# Tuning a minibinder against a rubrerythrin-domain protein

The target is a rubrerythrin diiron-binding domain-containing protein from a Deltaproteobacteria bacterium.

Target sequence: MGNEESRKDYISKVFKAAFKSEMDGHVFYAHAADLTSDDFGKGVFNRLAAEELMHLDAIRTIAESLEKGGDWMNYKDALKAETAAKRESSVFPDDNELMEKLKVEQSDINAVSIAIENEERAVEFYNDLLKGAETPEERVFLTEILEMEKVHLKLLRWEYESLLKDGFWGDFMEFSVEKELG

Starting minibinder: MKKKSVLEKLIELADKYIEQVIEAYKKNKKYAENAEKKYKNFKAFLDSDDDDIDDEDFEAILNVR

Predicted structure:
Amino acid sequence: MGNEESRKDYISKVFKAAFKSEMDGHVFYAHAADLTSDDFGKGVFNRLAAEELMHLDAIRTIAESLEKGGDWMNYKDALKAETAAKRESSVFPDDNELMEKLKVEQSDINAVSIAIENEERAVEFYNDLLKGAETPEERVFLTEILEMEKVHLKLLRWEYESLLKDGFWGDFMEFSVEKELG
Amino acid sequence: MKKKSVLEKLIELADKYIEQVIEAYKKNKKYAENAEKKYKNFKAFLDSDDDDIDDEDFEAILNVR
């Protein structure tokens, strides 16, 4: 019926927006990593780039499930699903050996500030899409993406405070431990 | 003459992006520049409200060098 065709168009637009957001974010973080000389800062941006790619793959997995007549897959389950990317091991290296912290440059602060602005726009964008969601499944999907973007924003704000207050990048592994101990 | 749905095209585009980005990373070859180039080639489709692109034109987008 007309309502079903309208819903298919909406779903397609939501996935287009999600794929665009994840690819755009991945490109940005990959460039930011290349431009950052400090090892901790490079590690932050490389990790964010890897996470954008993992999120793209999870969203793609959910889209594939829907295309095959299946249900909306839970995002956390999609993230754990075996995919070509996951099977071939981590794309980015693990944090390895002690890194020496270097004094940050103004360009580092600028890059993080731009990254924060980009994540804030993504959060606003997904909040607006969520207002148009009509089913619980659509709301869950958009909420999962939104929470993912909020986690990135929290990390970037924590790094921004570290850059301004301490003059060094924070170790993102300490951010993860603090959040878990919360 | 089966026509690919928009969602099928989106899935293929994401697969191609992920595959090519991982390949570029493993080759240690201008990773960020390669990712940006692939994204720019896909961006016109992602930004389009018009999903009438035929399958041959879509395949051309997927296989841009």

All structures and binding effects here are model predictions, not experimental measurements.

## Step 1: L10A + Y17E + A35K

In the binder's first helix, L10 lies against target F15, K16 and F19, while Y17 contacts M23, L53 and L56 and hydrogen-bonds to H26. A35, in the second helix, grazes target H26 and V27. What happens if L10 shrinks and the other two become charged?

The variant is predicted to bind much worse, with no reliable placement on the target. Lost hydrophobic contact is a likely cause, and the starting design remains the current lead.

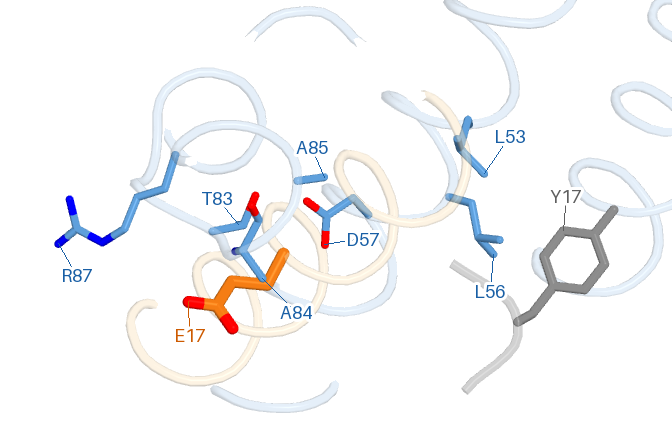
Y17E overlaid on the lead's pose near target L53, L56 and D57, with the old side chain gray, the new one orange and target residues blue. In every panel, a dashed line is a polar contact in that particular model; the text goes by what most predictions agree on, which may be fewer bonds.

## Step 2: K43D + L46E

On the second helix, binder K43 sits near the like charge of target K20, and L46 rests against that same lysine. Would two acidic residues suit it?

Predicted binding is much worse, and the pose becomes uncertain. Any charge attraction may be outweighed by losing leucine's nonpolar contact.

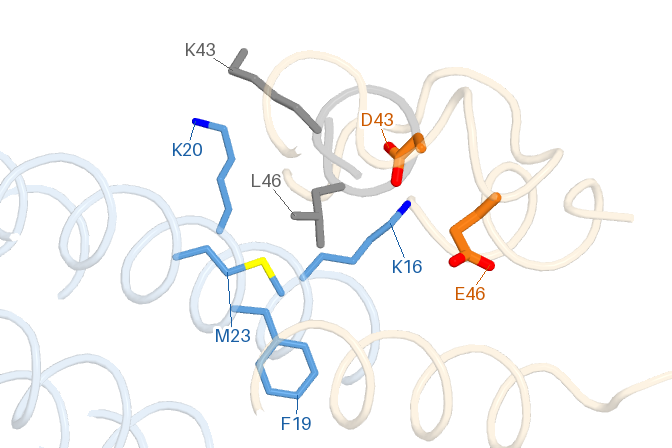
K43D and L46E overlaid on the lead's pose beside target K16, F19 and K20.

## Step 3: Y17N + D47W

Binder Y17 spans target M23, H26, L53 and L56, and D47 forms a salt bridge with target K20. How do a small amide and a large ring compare?

They are predicted to bind much worse, without a dependable pose. Asparagine probably cannot fill tyrosine's space, and tryptophan cannot form the salt bridge.

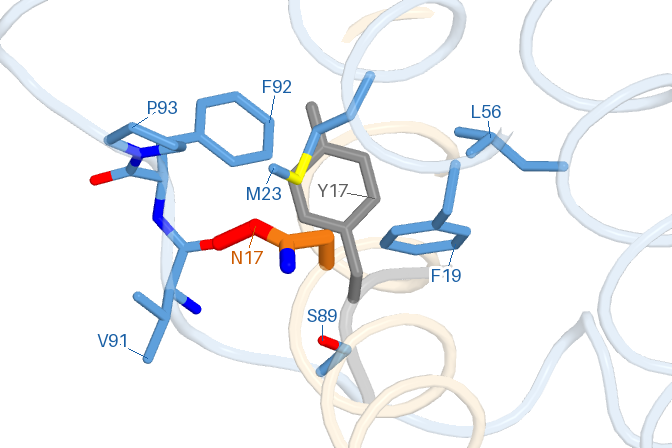
Y17N with target F19, M23 and L56.

## Step 4: S5N + L46Q

Binder S5, just before the first helix, hydrogen-bonds to target E67, and L46 touches target K20. Can neutral amides do these jobs?

This pair is predicted to bind much worse, and its position is unresolved. A second polar replacement of L46 hints that leucine matters, though neither was tested alone.

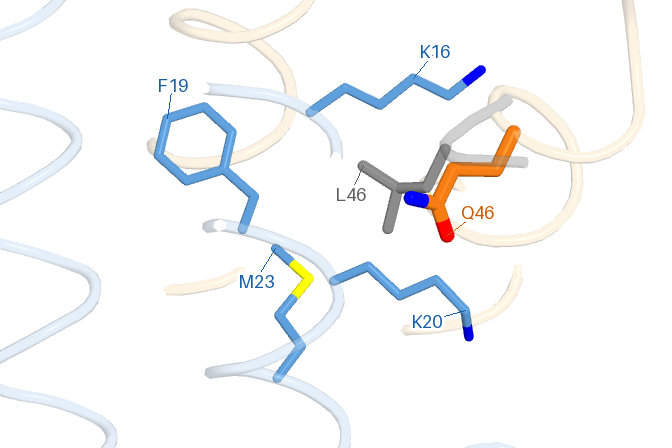
L46Q with target K16, F19 and K20.

## Step 5: L10P + E36Y + F42L

Binder L10 meets target F15, K16 and F19. In the second helix, E36 touches target V27 and hydrogen-bonds to H31, while F42 brushes M23. What does changing all three do?

The result is predicted to bind worse, with no trustworthy pose. Proline lacks a backbone NH and may distort the first helix.

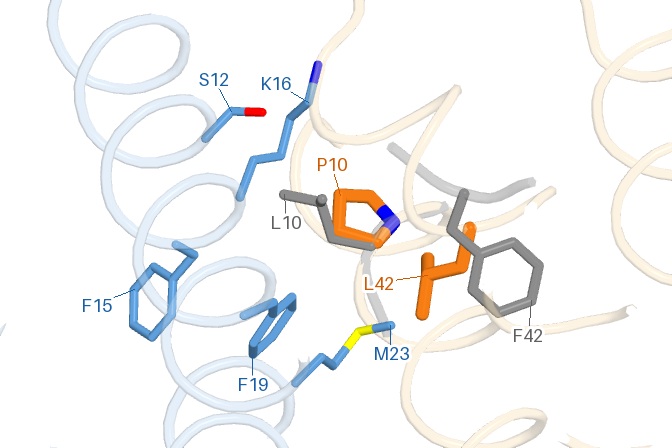
L10P and F42L with target F15, F19 and M23.

## Step 6: D15Y + Y17I + Y25V

Along the first helix, binder D15 pairs with target R60 and Y17 hydrogen-bonds to target H26. Y25 contacts target V91 and F92 and bonds to the V91 backbone. Can more hydrophobic side chains stand in?

The model predicts much worse binding and cannot settle on a pose. Giving up the salt bridge and both tyrosine rings may cost too much.

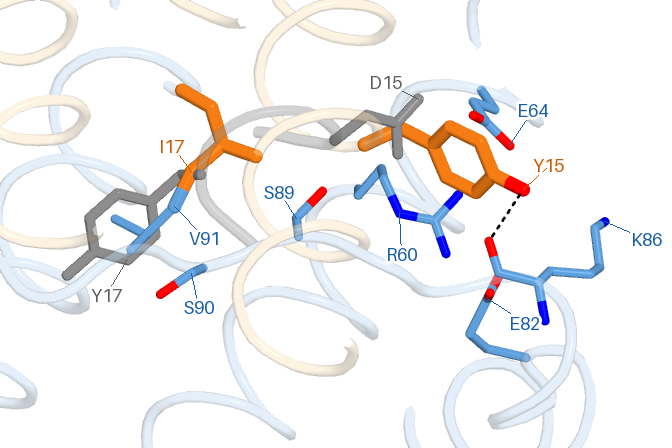
D15Y and Y17I with target R60, E64 and V91.

## Step 7: L7F + I11Q

Binder L7 nestles against target F15, A63 and E67, and I11, one turn along, against R60, A63, E64 and E67. Does this patch take a ring and an amide?

The variant is predicted to bind much worse, and no clear pose emerges. Phenylalanine may crowd target A63, while glutamine offers less nonpolar surface.

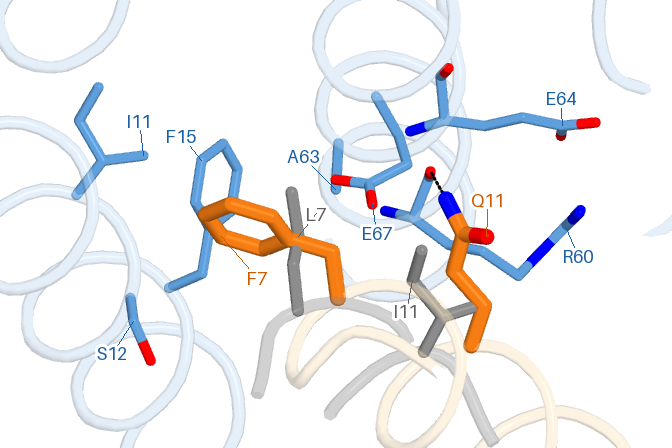
L7F and I11Q with target F15, A63 and E67.

## Step 8: V21T + I22T

Late in the first helix, binder V21 touches target H26 and I22 touches target A85. Is threonine, similarly branched but polar, interchangeable with them?

Predicted binding is worse, and the placement is doubtful. Hydroxyl groups may be a poor trade for nonpolar contact here.

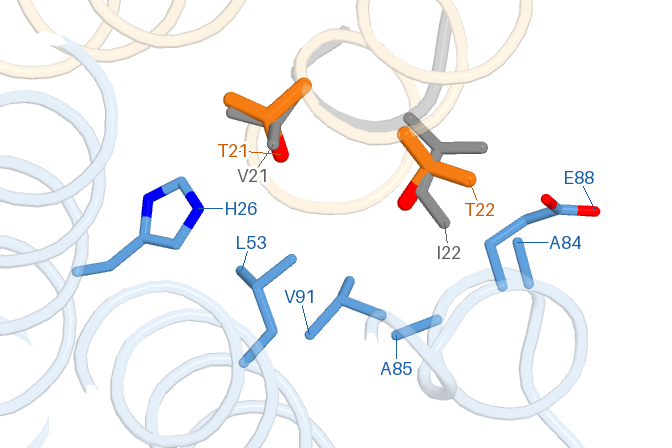
V21T and I22T with target H26, A84 and A85.

## Step 9: Y25R + Y39I

Binder Y25 lies by target V91 and F92, while Y39 reaches from the second helix across target K20, M23, D24 and V27. What follows from replacing both tyrosines?

The design is predicted to bind worse and lacks a convincing pose. Isoleucine probably covers less of the target helix, though this step cannot separate the two substitutions.

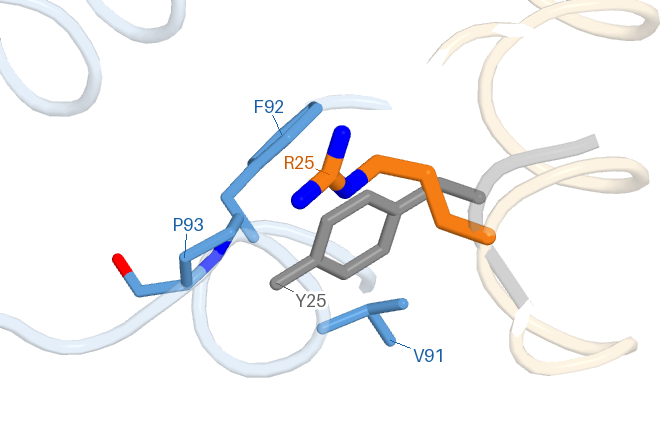
Y25R with target V91, F92 and P93.

## Step 10: L7F + I22F + F45L

Binder L7 contacts target F15, A63 and E67, I22 contacts A85, and F45, in the second helix, skims K16. How does swapping aliphatic and aromatic side chains play out?

It is predicted to bind much worse, with an unreliable pose. L7F also appears in step 7, which casts suspicion on a ring at that position.

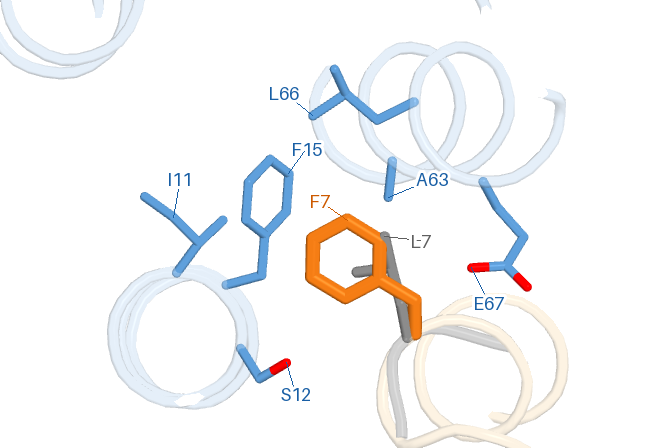
L7F with target F15, A63 and L66.

## Step 11: L10F + V21F + I22V

Binder L10 sits by target F15, K16 and F19, V21 by H26, and I22 by A85. Is there room for two rings if position 22 shrinks?

Much worse binding is predicted, and the binder finds no definite position. Shape may matter here as well as hydrophobicity.

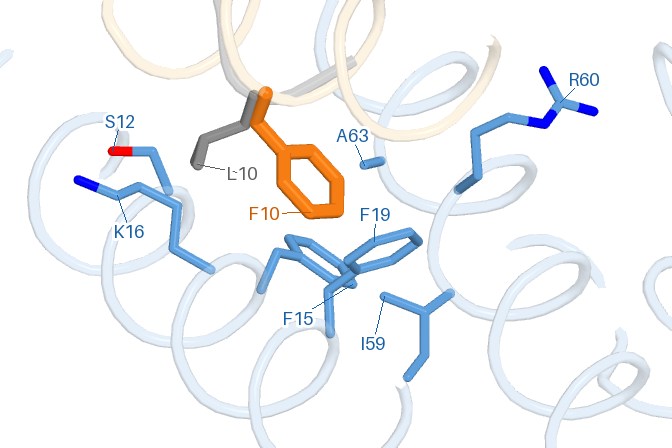
L10F with target F15, K16 and F19.

## Step 12: L7R + I18F

Binder L7 lies beside target F15, A63 and E67, and I18, midway along the same helix, touches target L56, D57 and A85. How do arginine and phenylalanine fare there?

The pair is predicted to bind much worse, leaving the pose in doubt. Arginine could pair with E67 but probably suits F15 and A63 poorly, and the ring may be too bulky.

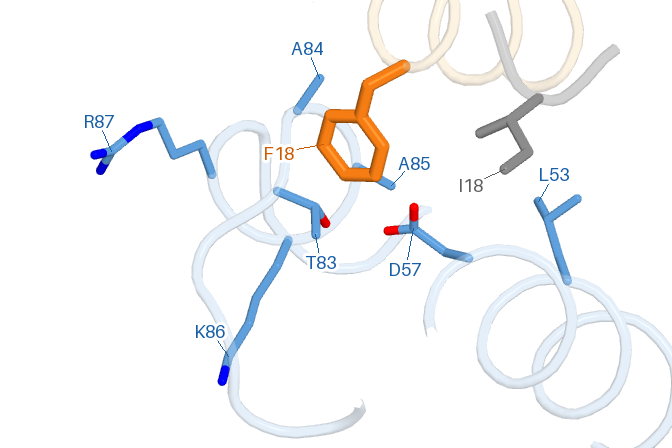
I18F overlaid on the lead's pose near target L53, D57 and A85.

## Step 13: L10W + D51E

Binder L10 contacts target F15, K16 and F19, and D51, in a loop after the second helix, forms a salt bridge with K16. What if both grow?

This variant is predicted to bind worse, with no secure placement. D51E keeps its charge, so tryptophan's bulk is the likelier cause.

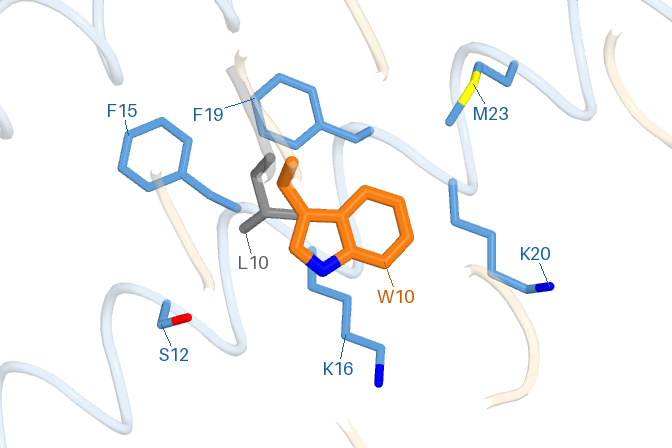
L10W with target F15, K16 and F19.

## Step 14: A14S + Y17F + Y25E

Binder A14 tucks against target F19, L56 and R60. Y17 hydrogen-bonds to target H26, and Y25 to the target's V91 backbone. What comes of adding a hydroxyl, removing another and introducing an acid?

Binding is predicted to be worse, and the pose is unsettled. Phenylalanine cannot make the H26 bond, and the other two put polar groups near hydrophobic surface.

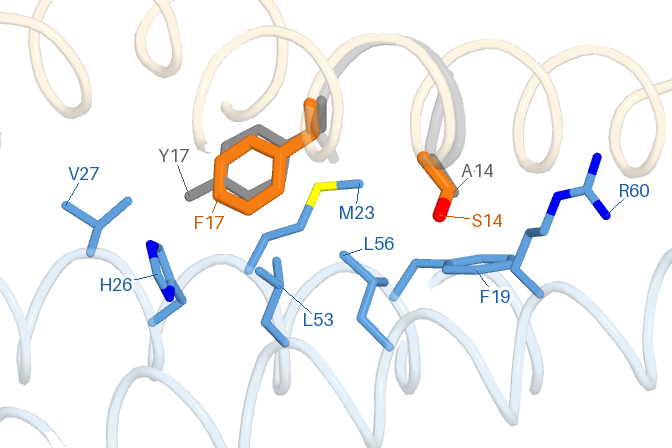
A14S and Y17F with target F19, H26 and L56.

## Step 15: S5T + Y25R

Binder S5 hydrogen-bonds to target E67, while Y25 leans on target V91 and F92. How do threonine and arginine serve at opposite ends of the first helix?

The variant is predicted to bind better and becomes the current lead. T5 keeps the E67 bond, and R25 touches F92 but loses the V91 backbone bond. These contacts do not explain the gain. Since step 9 also contains Y25R, Y39I now looks the likelier cause of that setback.

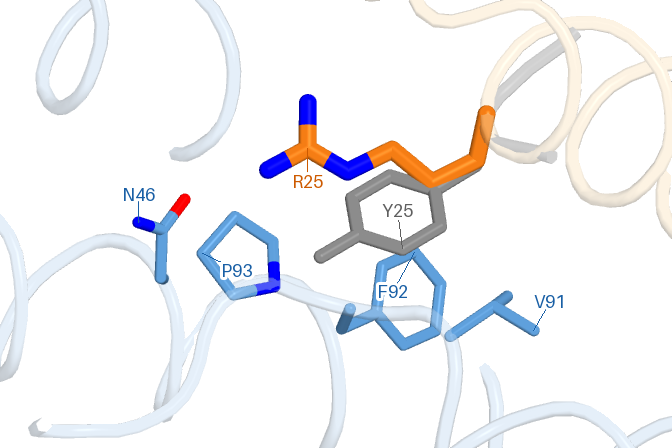
Y25R with target N46, V91 and F92.

## Step 16: K30H + A32S

In the loop between the binder's helices, K30 has no consistent target contact, and A32 rests on target A30 and H31. What do histidine and serine bring?

They are predicted to bind better, and both join the current lead. S32 keeps alanine's contacts and adds a hydrogen bond to target D34, which binder H30 lightly touches. That bond plausibly helps, although binder D51 also regains its salt bridge with target K16, while F45 eases away from it.

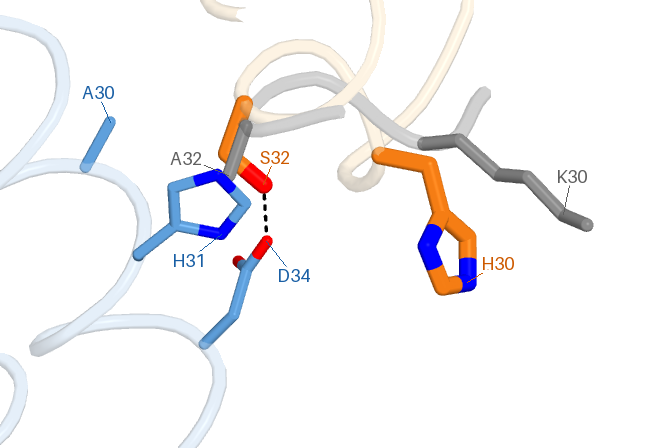
K30H and A32S with target A30, H31 and D34.

## Step 17: L7H + A14L + F45D

Binder L7 meets target F15, A63 and E67, A14 faces F19, L56 and R60, and F45 only grazes K16. Does the interface accept histidine, leucine and aspartate?

The design is predicted to bind much worse, with no credible pose, so the current lead stands. Leucine may overfill alanine's space, and histidine may suit the nonpolar patch poorly.

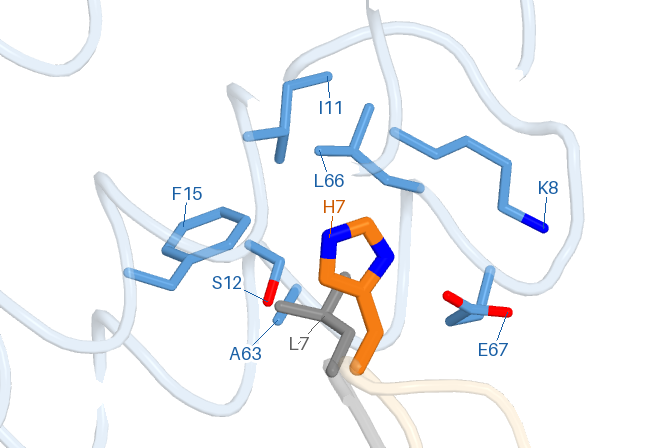
L7H with target F15, A63 and E67.

## Step 18: I22F + K43F + F45Y

In the current lead, binder I22 touches target A84, A85 and E88, K43 has no lasting contact, and F45 brushes target K16. What do these three aromatic substitutions do?

The variant is predicted to bind better and takes the lead. The pose shifts: F43 lies against target K16, F19 and K20, F22 meets R87, and Y45 makes no persistent contact. Binder Y17, Y31 and L46 gain contacts, while V6 leaves target S12 and S32 leaves A30 and H31. F43's new hydrophobic contact is a plausible contributor, though no variant isolates it.

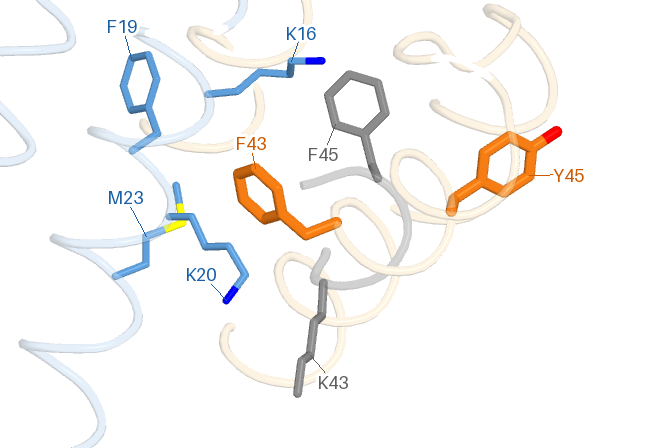
K43F and F45Y with target K16, F19 and K20.

## What the target wants

The best design carries S5T + I22F + Y25R + K30H + A32S + K43F + F45Y. It has a confidently modelled interface and is predicted to bind much better than the start.

Final sequence: MKKKTVLEKLIELADKYIEQVFEARKKNKHYSENAEKKYKNFFAYLDSDDDDIDDEDFEAILNVR

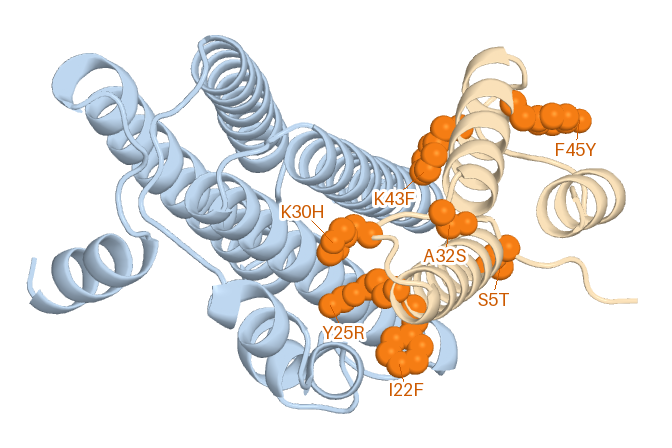
The final complex, with the target pale blue, the binder pale orange and substituted side chains as orange spheres.

The predictions favor keeping the first helix's hydrophobic face: binder L7, L10, I11 and I18, a small A14, and V21. Together they cover target F15, F19, H26, L56 and A63. Binder Y17 supplies both a broad ring and a hydrogen bond to target H26. On the second helix, the predictions favor aromatic Y39 against target M23, D24 and V27, aromatic F43 by F19, and nonpolar L46 by K16.

The favored polar links are a hydroxyl at binder position 5 for target E67, and acidic D15 and D51 for target R60 and K16. Positions 22, 25, 30, 32 and 45 tolerate change, though S32's bond to target D34 is not evident in the final model.

The predictions argue against replacing binder L7, L10, A14 or Y17, shrinking Y39, or making L46 polar. Because every step combines substitutions, these preferences are inferences from patterns across variants.